Side-chain replacements in a minibinder against an ABM domain-containing protein

The site on this Bacteroidota ABM domain-containing protein posed a problem of mixed chemistry. Aromatic and aliphatic side chains lay among acidic and basic ones across helices and strands, so a binder had to cover nonpolar surface while accommodating both charges.

Target sequence: MTKKVFAYIWEYIVKEEYMTEFEKVYGPEGDWVQLFRKGKGYFATDLDQDMHSTNRFLTVDYWNTKEDRDNFHKKYSKEFLELDKHCERFTEQERLIGDFDTTMNRYYKM

Starting 75-residue minibinder: EREAIRREVISSATGPLPSLKSSDNNYLFYKAKGALEDGLTAAEYDARVKDVARRKVVPEATVRLAFERAYRDLQ

Nothing was measured in the laboratory; every structure and outcome was a computed prediction. Each mutant was made from, and compared with, the incumbent, the best design so far.

Replacing aspartate 24 with glutamine, in binder helix 2, gave a far better predicted binder. The starting design had no reliable placement, whereas Gln24 rested against target Leu96. A neutral amide probably suited this nonpolar neighbour better than a carboxylate. The mutant became the incumbent.

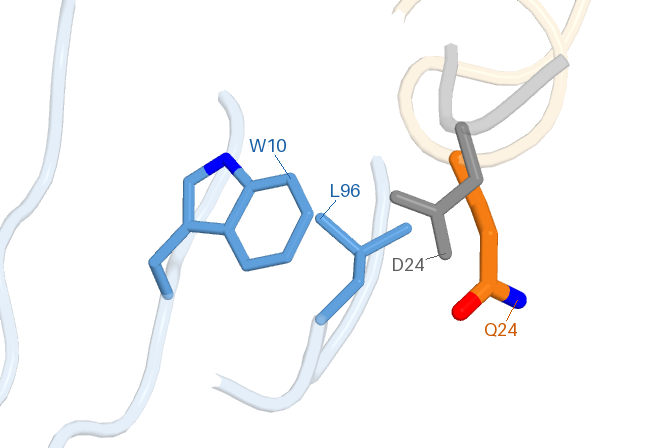
Aspartate 24 to glutamine near target Trp10 and Leu96, with the old side chain gray, the new one orange and target residues blue. Throughout, dashed lines are the polar contacts of just the one model drawn; a bond that most other predictions lack is treated as absent in the text.

Aspartate 51 to arginine, in helix 3, scored level with the incumbent and was not kept. Asp51 had no consistent partner, and Arg51 formed a salt bridge with target Glu88. An exposed ion pair may gain little over contact with water.

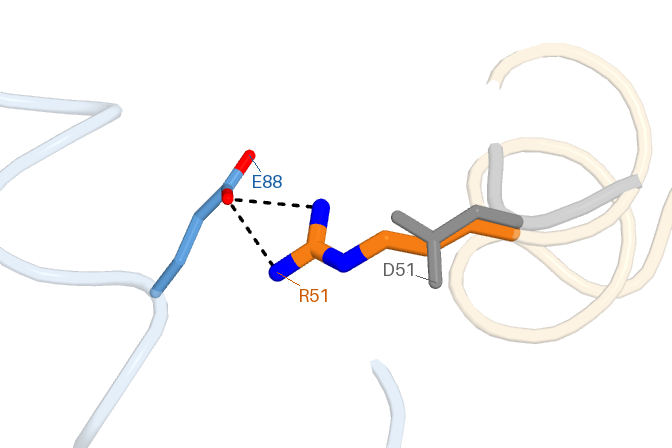
Aspartate 51 to arginine, with target Glu88.

Serine 23 to lysine, tyrosine 30 to arginine and lysine 31 to leucine in helix 2, with arginine 55 to proline in helix 3, scored far below the incumbent. No dependable complex emerged. Ser23 had hydrogen-bonded to target Arg69 and Asp99, Tyr30 had lain along target His73, Lys74 and Ser77, and Lys31 had paired with target Asp84 and Glu88. Arg55 had bonded to target Glu88, Thr91 and Glu94. Any of these losses could have been responsible.

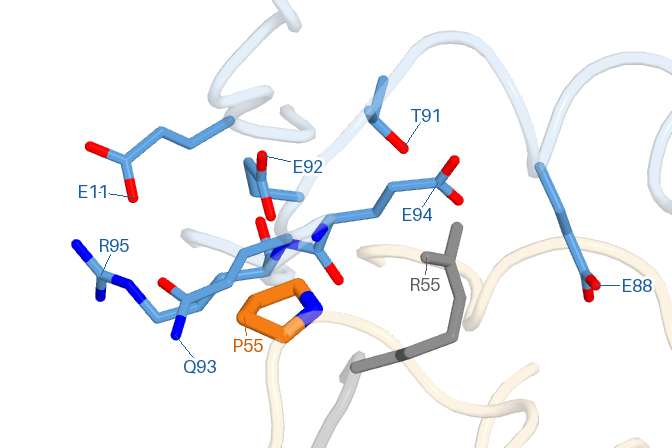
Arginine 55 to proline, overlaid on the earlier pose, with target Glu88, Thr91 and Glu94.

For valine 57 to glutamate, in a binder loop, the predicted effect was negative. Glu57 preserved the valine's packing against target Gln93 and Arg95 and added a salt bridge to Arg95, so the contacts did not explain the decline.

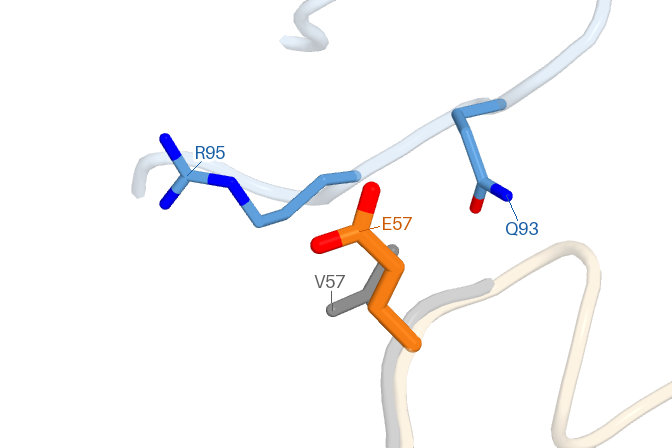
Valine 57 to glutamate, with target Gln93 and Arg95.

A mutant combining arginine 6 to alanine in helix 1, serine 19 to aspartate in a loop, and aspartate 51 to arginine and valine 52 to isoleucine in helix 3 outperformed the incumbent in silico. Only Arg51 engaged the target, again through Glu88. Since that replacement had been neutral alone, the others probably contributed indirectly. All four were carried forward.

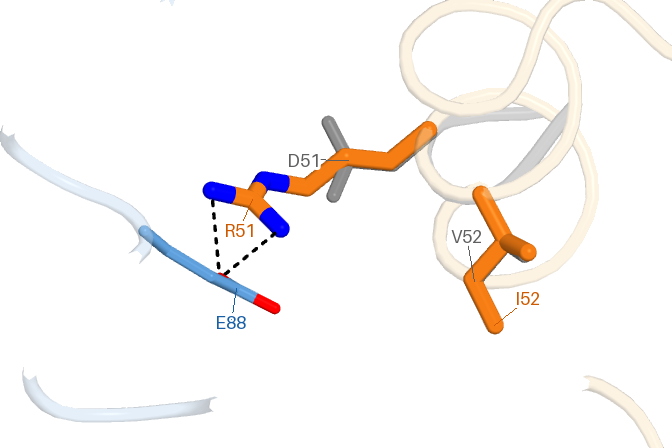
Aspartate 51 to arginine and valine 52 to isoleucine, with target Glu88.

Tyrosine 30 to glutamine and glutamate 37 to methionine in helix 2, with arginine 51 to leucine and arginine 55 to tyrosine in helix 3, produced a far poorer predicted binder. Its position on the target was uncertain. Glu37 had lacked a partner, but the other replacements removed the ring lying against target His73 and Ser77 and two positive charges facing target Glu88 and Glu94.

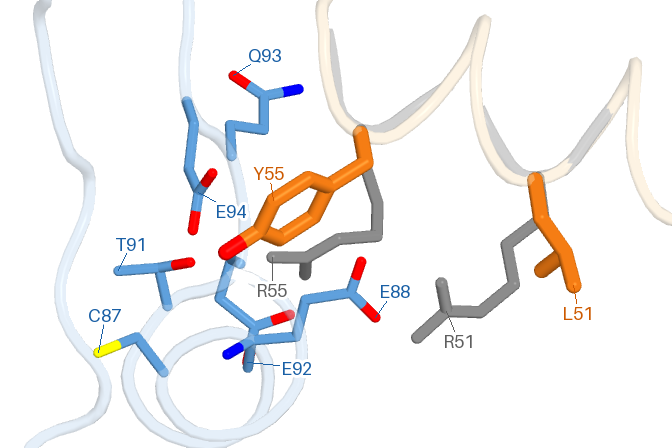
Arginine 55 to tyrosine and arginine 51 to leucine, overlaid on the earlier pose, with target Glu88, Thr91 and Glu94.

Arginine 72 to valine, in helix 4, had no appreciable predicted effect and was set aside. Neither side chain made lasting contact with the target.

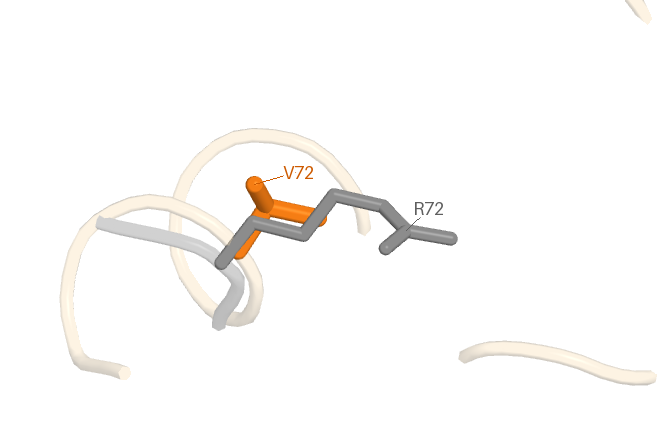
Arginine 72 to valine, with no target residue close enough to draw.

With asparagine 26 changed to leucine in helix 2, the mutant scored far above the incumbent and succeeded it. Asn26 had hydrogen-bonded to target His73, whereas Leu26 leaned on target Arg69, whose aliphatic stem can suit a nonpolar partner. Binder Tyr27 also left target Asp84, packed against target Tyr8, and hydrogen-bonded to Tyr8 and Arg69. This reseating of the neighbouring ring may have supplied much of the gain.

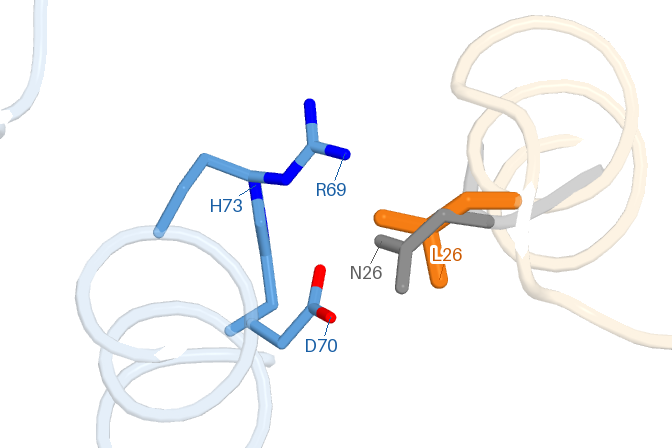
Asparagine 26 to leucine, with target Arg69, Asp70 and His73.

Alanine 61 to serine, in helix 4, underperformed in silico. Neither residue engaged the target, yet binder Tyr27 lost target Arg69 and binder Tyr30 lost target Leu81. Serine favors helices less than alanine does and may have disturbed the fold.

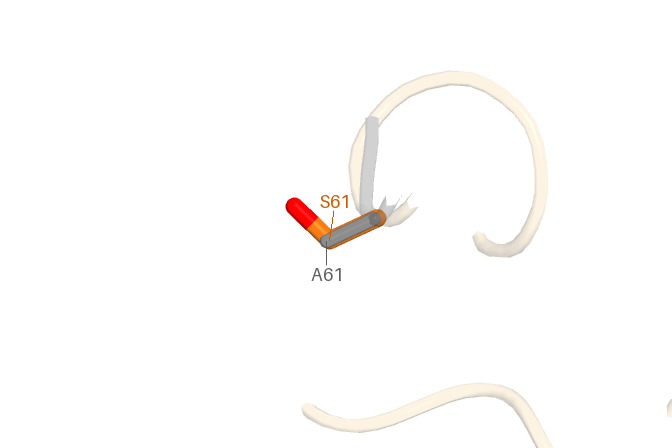
Alanine 61 to serine, with no target residue close enough to draw.

Tyrosine 27 to alanine, tyrosine 30 to arginine and aspartate 38 to proline in helix 2, with lysine 56 to leucine in helix 3, had a strongly negative predicted effect. No binding mode could be assigned with confidence. Tyr27 had nestled among target Tyr8, Trp10, Arg69, His73 and Phe80, and Tyr30 had covered target His73, Ser77 and Leu81. Salt bridges from Asp38 to target Lys85 and from Lys56 to target Glu94 went too, and proline can break a helix, so no single cause was isolated.

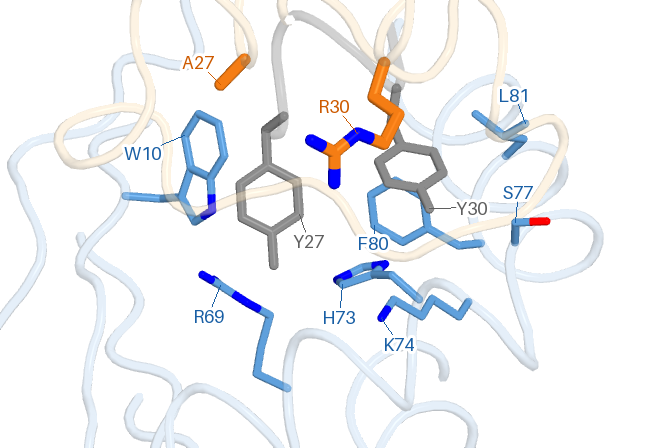
Tyrosine 27 to alanine and tyrosine 30 to arginine, overlaid on the earlier pose, with target Trp10, His73, Phe80 and Leu81.

Introducing three acids, serine 11 to glutamate in helix 1, arginine 48 to glutamate in helix 3 and valine 57 to glutamate in the loop, gave a poorer predicted binder. The first two positions stayed off the interface. Glu57 paired with target Arg95 but approached the like charge of the target's Glu11, and binder Tyr27 lost target Arg69.

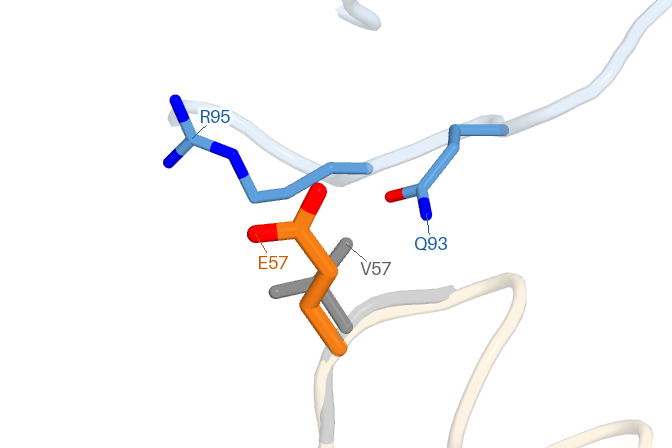
Valine 57 to glutamate, with target Gln93 and Arg95.

Serine 23 to phenylalanine, in helix 2, scored far below the incumbent. The ring packed against target Tyr8, Trp10, Arg69 and Leu96 but forfeited the serine's hydrogen bonds to Arg69 and Asp99. Binder Leu26 lost target Arg69, and binder Tyr27 shifted from target Tyr8 back to Asp84. The added bulk apparently displaced its neighbours.

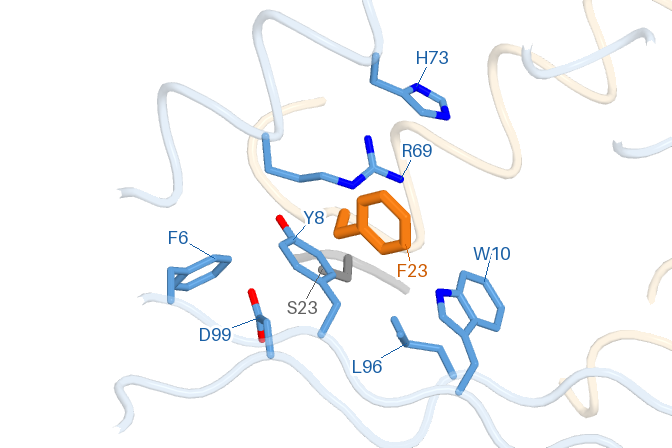
Serine 23 to phenylalanine, with target Tyr8, Trp10, Arg69, Leu96 and Asp99.

Lysine 21 to glycine in a loop, with arginine 55 to glutamine and lysine 56 to asparagine in helix 3, underperformed in silico. Gly21 retained the backbone hydrogen bond to target Lys66, and Gln55 kept those to target Glu88, Thr91 and Glu94. However, Asn56 only grazed the target, both salt bridges from helix 3 to Glu94 vanished, and binder Tyr27 left target Tyr8. Hydrogen bonds alone may not have compensated for the lost charges.

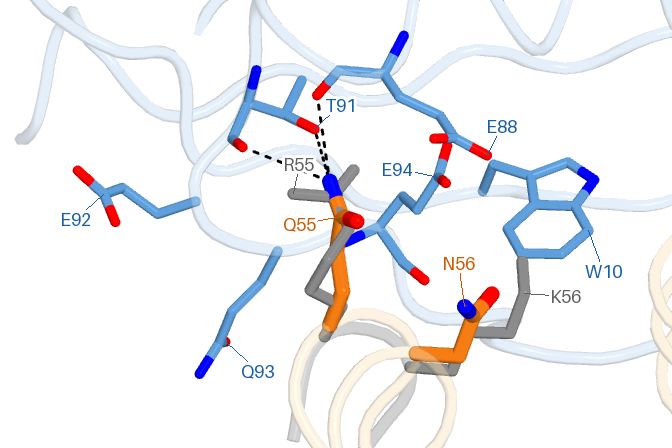
Arginine 55 to glutamine and lysine 56 to asparagine, with target Glu88, Thr91 and Glu94.

The predicted effect was strongly negative for glutamine 24 to glutamate and lysine 33 to methionine in helix 2, combined with arginine 55 to lysine in helix 3 and valine 57 to isoleucine in the loop. Position 33 had no partner, and Ile57 packed much as valine had. Lys55 kept its hydrogen bonds but lacked the salt bridge to target Glu94, and binder Tyr27 again left target Tyr8. Glu24 put an acid beside target Leu96, possibly reviving the starting design's weakness.

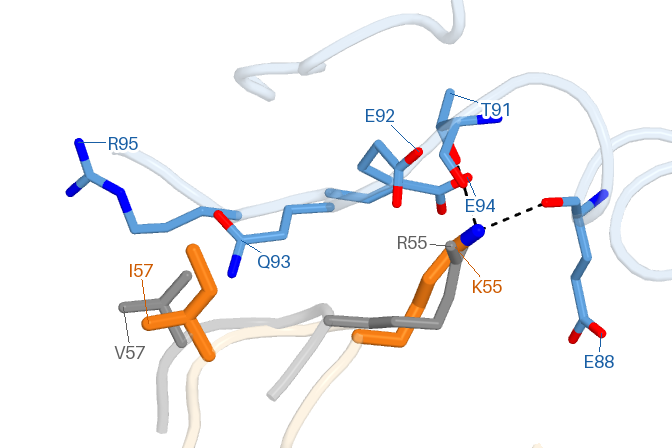
Arginine 55 to lysine and valine 57 to isoleucine, with target Glu88, Gln93, Glu94 and Arg95.

Serine 22 to threonine and valine 57 to glutamate, both in loops, with glutamate 68 to alanine in helix 4, scored above the incumbent, and all three were retained. Position 22 still only brushed target Asp99, and position 68 remained off the interface. Glu57 paired with target Arg95 despite the nearby target Glu11, while binder Arg55 gained a hydrogen bond to the backbone of target Glu92. Because Glu57 had fared worse alone on an earlier incumbent, its salt bridge could not be credited with the gain.

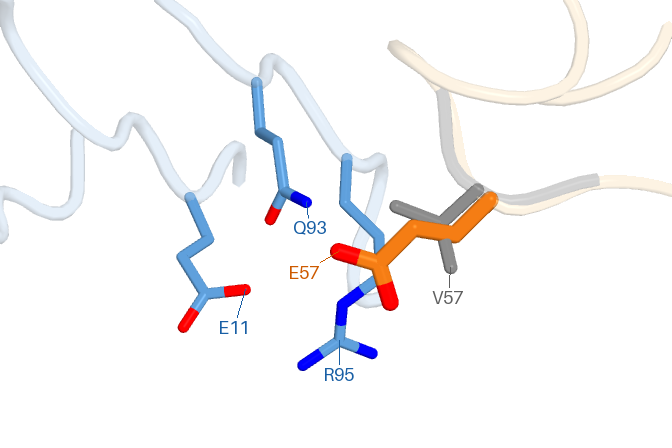
Valine 57 to glutamate, with target Glu11, Gln93 and Arg95.

Alanine 6 to phenylalanine in helix 1, asparagine 25 to aspartate and leucine 26 to arginine in helix 2, and glutamate 57 to glycine in the loop yielded a far poorer predicted binder. Positions 6 and 25 had no regular partners, and Gly57 gave up target Arg95. Arg26 paired with target Asp70 but brought positive charge close to target Arg69, which binder Tyr27 no longer contacted. Repulsion there was one plausible contributor.

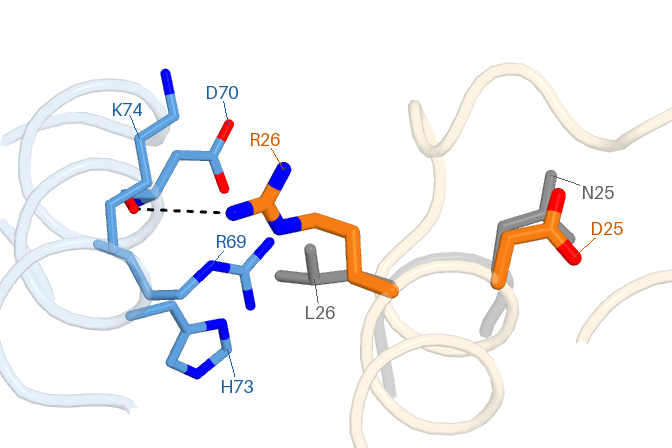
Leucine 26 to arginine and asparagine 25 to aspartate, with target Arg69, Asp70 and His73.

The best design overall was the incumbent carrying Ala6, Asp19, Thr22, Gln24, Leu26, Arg51, Ile52, Glu57 and Ala68. It scored far above the start and had a confidently predicted interface.

Final sequence: EREAIAREVISSATGPLPDLKTSQNLYLFYKAKGALEDGLTAAEYDARVKRIARRKEVPEATVRLAFARAYRDLQ

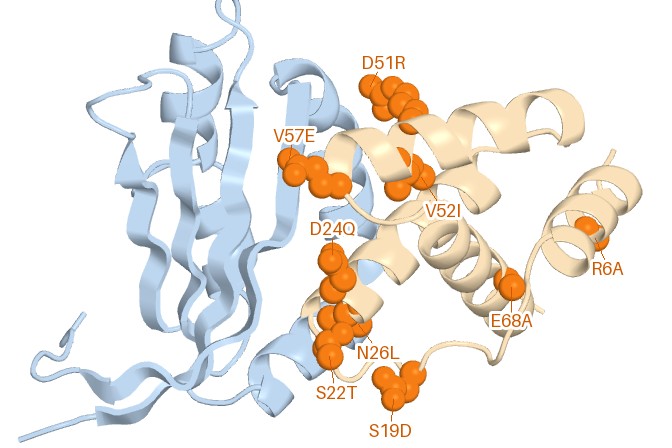
The final complex, with the target pale blue, the binder pale orange and side chains differing from the start as orange spheres.

The predictions favored an interface carried by binder helix 2, with a small hydrogen-bonding residue at 23 for target Arg69 and Asp99, neutral glutamine at 24, and nonpolar leucine at 26 against target Arg69. Binder Tyr27 fitted the target's aromatic cluster of Tyr8, Trp10, His73 and Phe80, with binder Tyr30 extending toward target Leu81. Binder Lys31, Arg55 and Lys56 complemented the acidic patch of target Asp84, Glu88 and Glu94, although these three and the tyrosines were only ever replaced in combination. The predictions disfavored bulk at 23 and serine at 61 and, less certainly, an acid at 24 or a positive charge at 26. An extra salt bridge at 51 or 57 did not by itself improve predicted binding.